Side-chain swaps in a minibinder against a SnoaL-like protein

The starting design was a helical minibinder of 80 residues, modelled with its first two helices and their connecting loop against a SnoaL-like domain-containing protein from Actinomycetes.

Target sequence: MTDTERRLAEAEERLALLEGRLARLEDEAAVTALILSYGPLVDSGQAEAVAALWTPDGVYDVDELLMTGRAEIEAMVRSGKHQRWIREGCAHVVGAPRVRVTGDEAVAVCYTLMIVRAPEAGEFTLRRATANHWRLRRGPHGWRVTVRSNRVLDGRPESPELLASGVGAAPERDA

Starting binder: SRAANLAEEFEGVQQLIRESAKHTPQFLLGATRGNLKDIEAYLKEMEGFPEHEQVKADRAALQAQAARDRYYKAELEKKL

Co-folded model of the target and the binder:
């Protein structure tokens, strides 16, 4: 093997490694952008666009409210309770997610803070602080949520366990 | 008003129940439980209100709605 041939093989190997790193960073950015779009979409009442963040059979599990499939997620956004929050003032502040991509799957964890406005006083209050754990899959139209679990941070062990599972030393391959 | 907001939310839950073939019992139960929680919280808050005729009417309407929601909650729990 000539010196030129050896150098070419080494360059091609380095390029392949760099392309793999770039692909992972692009996936992490795409998943992050999808997760961060939830707050603006839900607070603007875009029911179809909110539901489209999930796969058609995706699950949104919010403590006492379990939504299976896009139709139930749309119904939540269109509900009178959610529309009242929008009318009176509401922000779902989604924290920067910690994202881990493995092939066509991703796991993410973040906080969500729900801020509501009291109509008489005009004060904003923190209504809920929650742990959010997201499972996502890359499909033909980009990344979509398969399961989002949302648990209030109220001292029960379930919510810190969600946080820990998302940022453990090295997530186990159970996603 | 708070009572008017709650009435609007109750109409939404009743509509979901009428459309139950489209939605899972788990979803409907969660929505019904959330509605009951809001009604019961407001009924407790109303204990401190002056007993004007509108307050009496609102309390009676919310109590009737809570009774309907408790019935639907029990029926949904049987399915689960």
């Amino acid at each position: 093997m000539t010196d030129t041939e050896r150098r070419l093989a080494e360059a091609e190997e380095r390029l392949a490694l760099l392309e793999g790193r770039l692909a992972r960073l692009e996936d992490e950015a795409a998943v992050t952008a999808l997760i961060l779009s939830y707050g603006p979409l839900v607070d603007s009442g875009q029911a179809e666009a909110v539901a489209a963040l999930w796969t058609p059979d995706g699950v949104y599990d919010v403590d006492e409210l379990l939504m299976t499939g896009r139709a139930e997620i749309e119904a939540m956004v269109r509900s009178g309770k959610h529309q009242r929050w929008i009318r009176e003032g509401c922000a779902h502040v989604v924290g920067a997610p910690r994202v881990r991509v493995t092939g066509d799957e991703a796991v993410a964890v973040c906080y969500t803070l729900m801020i509501v406005r009291a109509p008489e006083a005009g004060e904003f209050t923190l209504r809920r602080a929650t742990a959010n754990h997201w499972r996502l899959r890359r499909g033909p139209h980009g990344w979509r949520v398969t399961v989002r679990s949302n648990r209030v941070l109220d001292g029960r062990p379930e919510s810190p366990e969600l946080l820990a599972s998302g940022v453990g030393a090295a997530p186990e391959r159970d996603a | 008003s708070r009572a008017a907001n709650l009435a609007e939310e109750f109409e939404g839950v009743q509509q979901l129940i009428r459309e139950s073939a489209k939605h899972t019992p788990q979803f409907l139960l969660g929505a019904t439980r959330g509605n009951l929680k809001d009604i019961e919280a407001y009924l407790k808050e109303m204990e401190g209100f002056p007993e004007h005729e509108q307050v009496k009417a609102d309390r009676a309407a919310l109590q009737a709605q809570a009774a309907r929601d408790r019935y639907y909650k029990a029926e949904l729990e049987k399915k689960l």

The structures were computed, and every effect on binding was judged from a prediction of the interface, with nothing measured.

One side of the interface was polar. On binder helix 1, N5 lay against target R84 and hydrogen-bonded to E88, while E8 paired with target R87. Binder E9 rested on target G80, K81 and R84, making a salt bridge to the arginine, and D38 on helix 2 paired with target K81. On the other side, H23 and T24 of the binder loop met target E72, the threonine through hydrogen bonds. From helix 2, Q26 leaned on target L66, and F27 sat between the target's strand residues L65 and M67 and its helical residues E72 and A75.

The first candidate carried the binder swap F27E, and the modelled interface deteriorated. The phenyl ring had lain in largely nonpolar surroundings, and with glutamate the binder could not be placed reliably. Burying a negative charge there, next to target E72, was probably costly. The starting design remained the parent sequence, the best so far and the basis for the next swap.

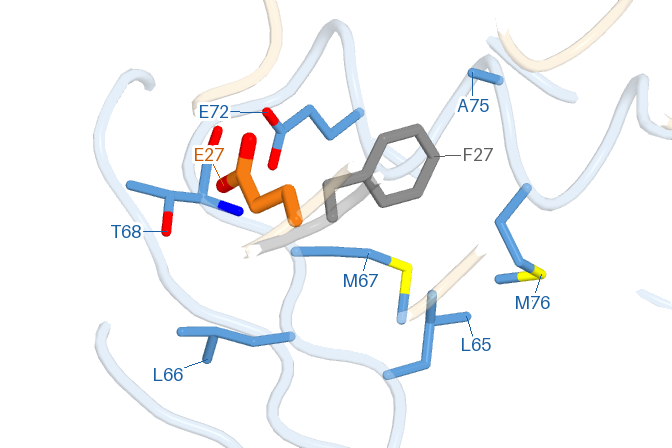
F27E laid onto the parent's pose near target L65, M67, E72 and A75, with the old side chain gray, the new one orange and target residues blue. These views use one predicted model apiece and draw its polar contacts as dashes; the text counts only contacts that most of the models share.

With A31M, on helix 2, the modelled interface improved greatly. Alanine had only grazed target L65, whereas methionine settled against it, plausibly extending the hydrophobic patch beside binder F27. The gain came even though binder E8 lost its salt bridge to target R87 and binder H23 eased off target E72. M31 became part of the parent sequence.

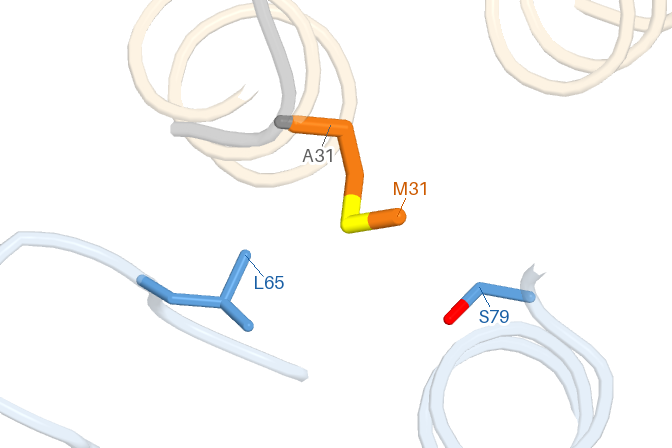
A31M beside target L65 and S79.

Farther along helix 2, D38W made the modelled interface deteriorate sharply. Tryptophan lay against target K81 and R84, and binder H23 returned to target E72, but the salt bridge to K81 was gone. Aromatic bulk seemed a poor substitute for a complementary charge on this basic surface.

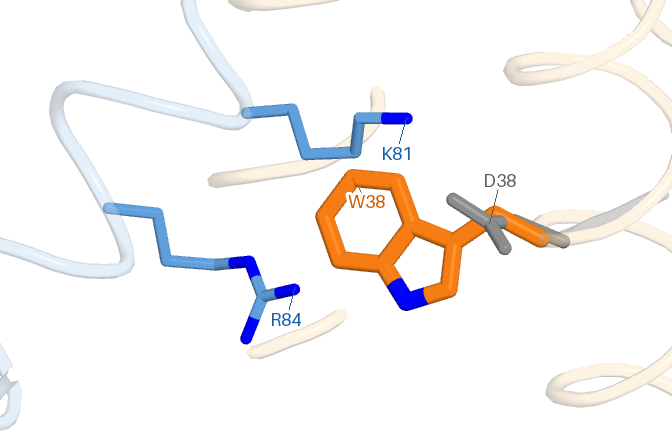
D38W with target K81 and R84.

The next candidate tried Q26Y, and the modelled interface deteriorated badly. Glutamine had rested on target L66 near the start of binder helix 2, and the tyrosine variant found no dependable pose. The rigid ring may have been hard to accommodate against the strand, though the contacts could not establish that.

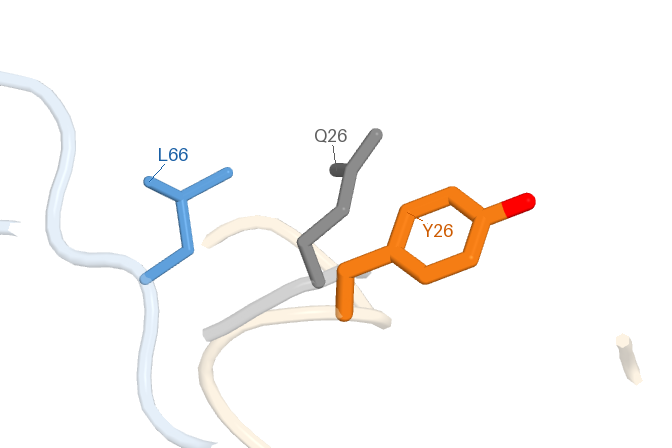
Q26Y next to target L66.

On helix 1, E9H brought a large deterioration in the modelled interface. Histidine touched target K81 and R84 but gave up glutamate's salt bridge to R84 and its contact with G80. Binder N5 also came off R84, while binder H23 regained target E72. The mostly neutral ring probably offered these basic side chains no well-placed polar partner.

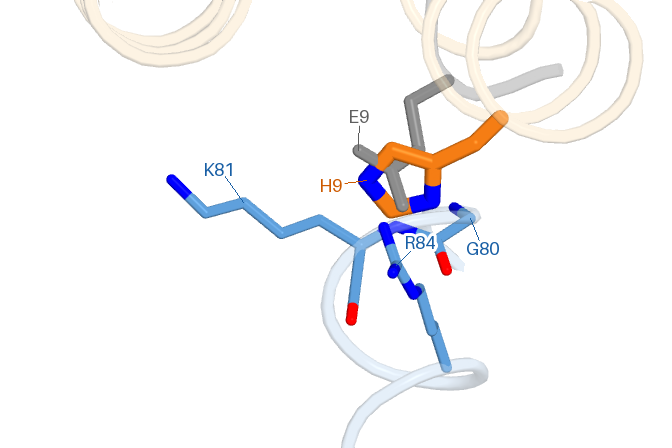
E9H among target G80, K81 and R84.

The modelled interface also deteriorated severely with F27I. Where phenylalanine had spanned the gap between the target's strand and helix, isoleucine left the binder's position uncertain. Hydrophobicity alone was apparently insufficient, and the ring's reach and flat shape probably mattered.

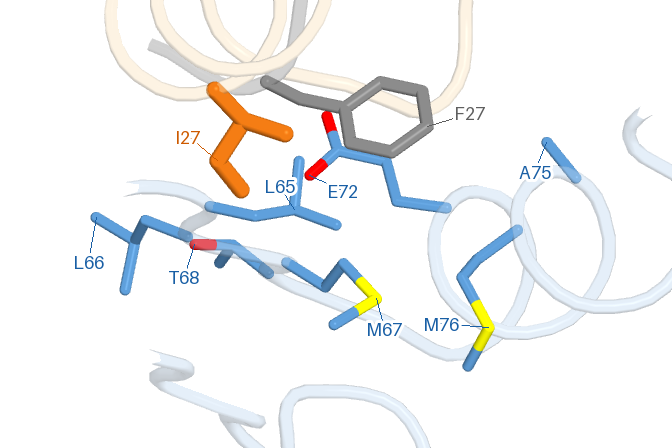
F27I laid onto the parent's pose near target L65, M67, E72 and A75.

Reversing a charge with D38K caused the modelled interface to deteriorate steeply. Aspartate had paired with target K81, and the lysine variant had no trustworthy pose. Repulsion from K81 was a likely cause and, together with the tryptophan result, suggested that this position needed an acid.

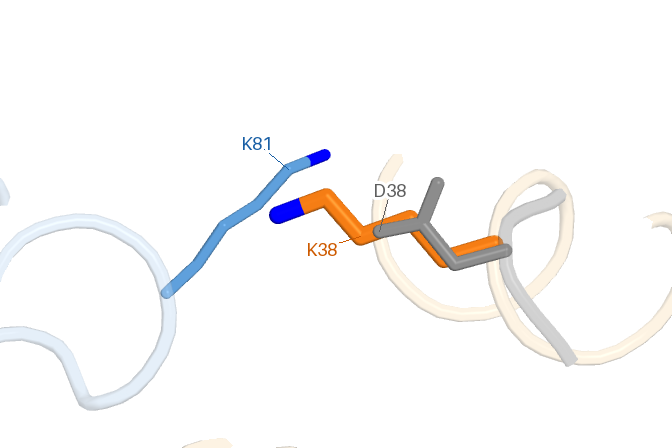
D38K laid onto the parent's pose beside target K81.

E9N left the modelled interface essentially unchanged. The salt bridge to target R84 disappeared, but asparagine hydrogen-bonded to that arginine and to the backbone of target K81, against which it also lay. Suitable hydrogen bonds could apparently stand in for the charge pair, something histidine had not managed. The parent sequence kept E9.

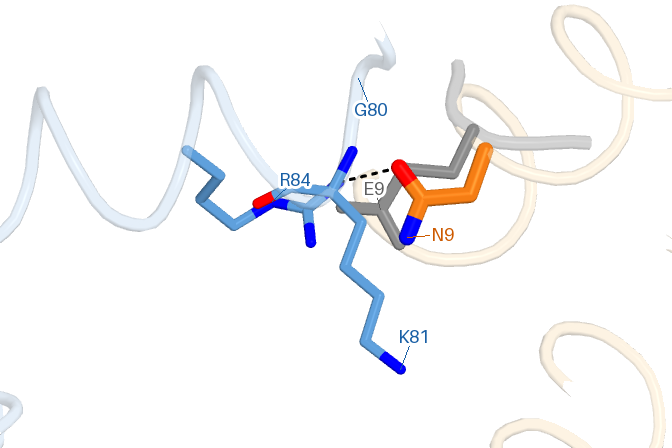
E9N with target G80, K81 and R84.

With D38E, the modelled interface held about level. The longer acid preserved the salt bridge to target K81, lay along that lysine and reached R84 as well. Keeping the negative charge seemed to be what counted, since the added pairing brought no clear benefit. D38 was retained.

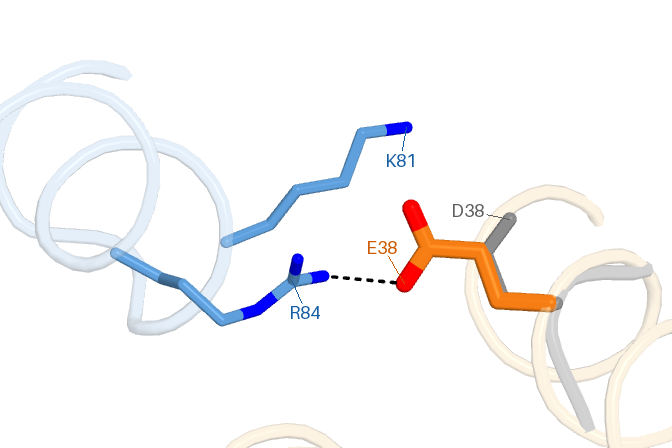
D38E alongside target K81 and R84.

The swap G12S, on helix 1, improved the modelled interface. Glycine had made no lasting contact, while serine hydrogen-bonded to the backbone of target G80. Nearby, contacts seen in the starting design returned: binder N5 bonded to target E88, binder E8 paired with target R87, and binder E9 lay against target R84. The small hydroxyl may have helped seat the whole helix. S12 joined M31 in the parent sequence.

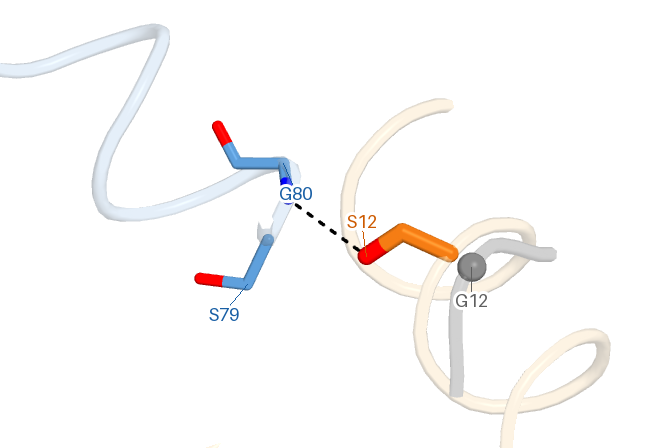
G12S near target S79 and G80.

H52T made no appreciable difference to the modelled interface. Neither histidine nor threonine engaged the target from this binder loop, which fitted the neutral result, and the swap was not carried forward.

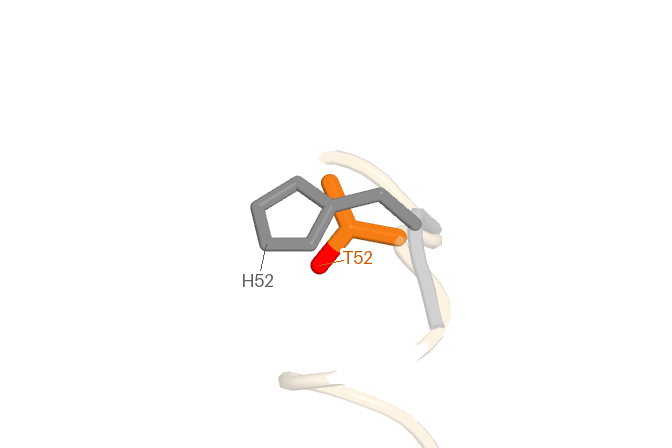
H52T, with no target residue close enough to be drawn.

One candidate combined H23Y, D69L and K73I, and the modelled interface improved. In the loop after helix 1, histidine had only brushed target A71, E72 and A75, whereas the larger tyrosine ring lay against E72 and A75. Binder positions 69 and 73, on helix 3, had no persistent target contact before or after. Tyrosine offered the most visible explanation, but this candidate could not separate the swaps. All three entered the parent sequence.

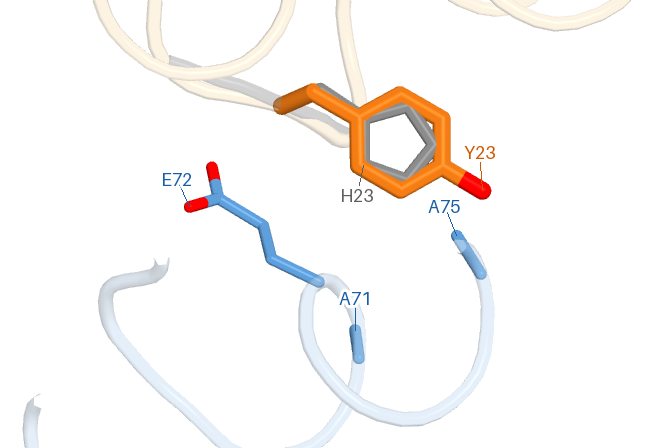
H23Y beside target A71, E72 and A75.

When Y23T followed, the modelled interface deteriorated. Threonine still met target E72 but no longer reached A75. Because the helix 3 swaps stayed in place, this showed that tyrosine itself mattered to the prediction, probably by covering more of the target helix.

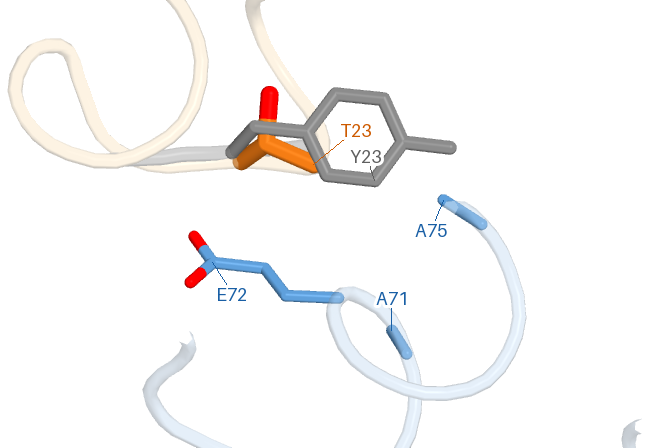
Y23T with target A71, E72 and A75.

Together, E9D, Q26M and F27I made the modelled interface deteriorate markedly. Aspartate kept the salt bridge to target R84 but lost the packing against G80 and R84, methionine stayed on target L66, and isoleucine held target M67 and E72 while losing L65 and A75. Elsewhere, binder N5 traded its bond to target E88 for a backbone hydrogen bond with R84, binder E8 paired with R84, and binder M31 reached target M76. F27I was the natural suspect, having been harmful alone, though the other swaps may have contributed.

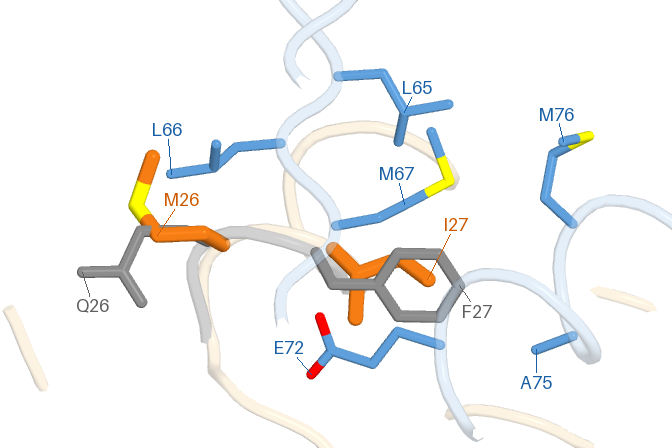
F27I and Q26M among target L65, L66, M67, E72, A75 and M76.

For the candidate bearing N5L, E8D and Y23W, the modelled interface deteriorated. Leucine stayed against target R84 but could not hydrogen-bond to E88, and the shorter aspartate lost target R87. Binder E9 also loosened its packing against target G80 and R84. Tryptophan covered target A71 as well as E72 and A75. The losses along helix 1 may have outweighed that wider coverage, but tryptophan's own effect remained unresolved.

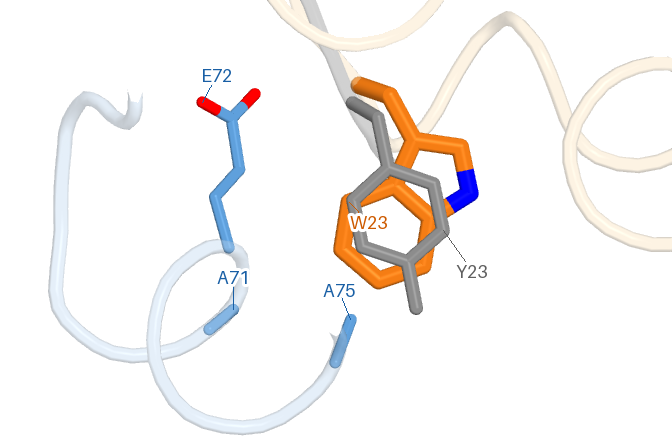
Y23W next to target A71, E72 and A75.

F27R produced a severe deterioration of the modelled interface. With the phenyl ring gone from between the target's strand and helix, no convincing pose emerged. Although arginine might in principle pair with target E72, its charged tip was presumably ill suited to neighbouring L65 and M67.

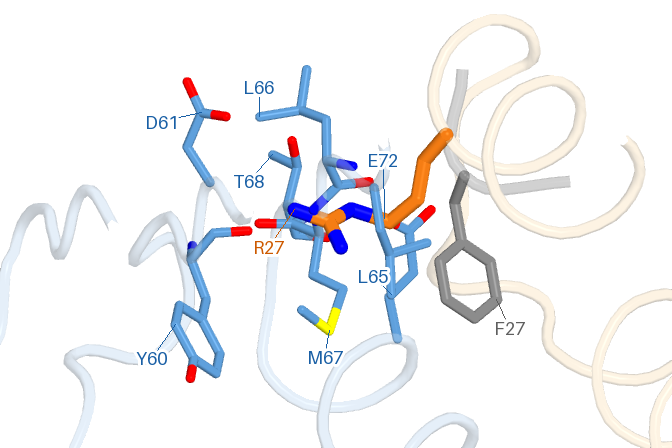
F27R laid onto the parent's pose near target Y60, D61, L65, M67 and E72.

Trimming the loop side chain with Y23A made the modelled interface deteriorate. Alanine scarcely reached target E72 and lost A75 altogether. As with threonine, a small side chain seemed unable to cover the surface beneath the tyrosine.

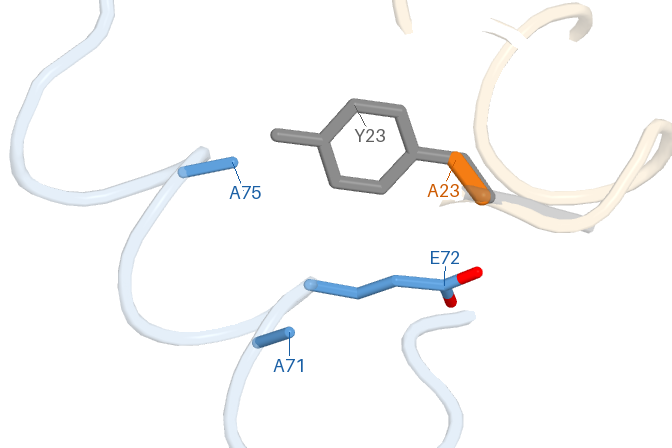
Y23A alongside target A71, E72 and A75.

With N5S, E9T and F27M combined, the modelled interface deteriorated greatly. The original residues had engaged both the target's charged helical surface and its nonpolar patch, and the variant could not be positioned with any certainty. Shortening the polar side chains while removing the ring may have weakened both regions, but no single swap could be blamed.

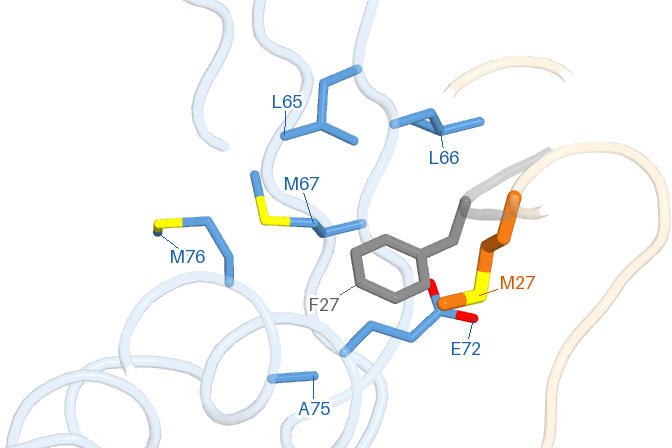
F27M laid onto the parent's pose near target L65, M67, E72 and A75.

The best design overall carried G12S, H23Y, A31M, D69L and K73I. Its modelled interface was greatly improved over the start and was predicted with confidence.

Final binder: SRAANLAEEFESVQQLIRESAKYTPQFLLGMTRGNLKDIEAYLKEMEGFPEHEQVKADRAALQAQAARLRYYIAELEKKL

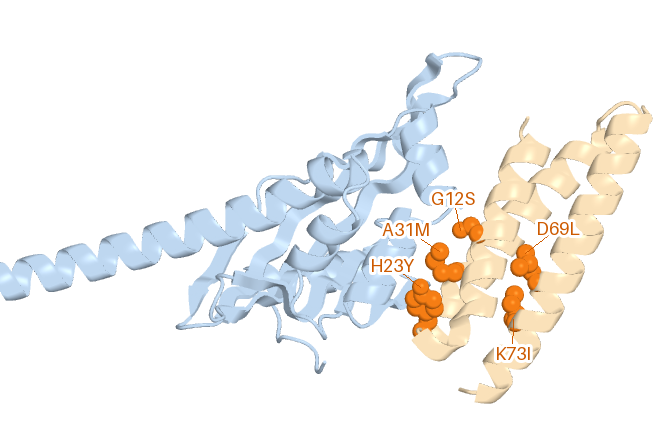
The whole final complex, with the target pale blue, the binder pale orange and the side chains that differ from the start as orange spheres.

Taken together, the predictions favored a binder that covered the target's nonpolar patch and complemented the charged surface beside it. For the patch, that meant phenylalanine at binder position 27 against target L65, M67, E72 and A75, a long hydrophobic side chain such as methionine at 31 against target L65, and tyrosine at 23 over target E72 and A75. Binder Q26 on target L66 and T24 on target E72 completed this side, although T24 was never varied.

On the charged side, the predictions favored an acid of either length at binder position 38 for target K81, serine at 12 for the backbone of target G80, and glutamate or asparagine at 9 for target R84. Binder N5 and E8 looked worth keeping for target E88 and R87, though they were changed only in combinations. The swaps to avoid, on these predictions, were a charged residue or isoleucine at 27, tyrosine at 26, small side chains at 23, histidine at 9, and lysine or tryptophan in place of the acid at 38.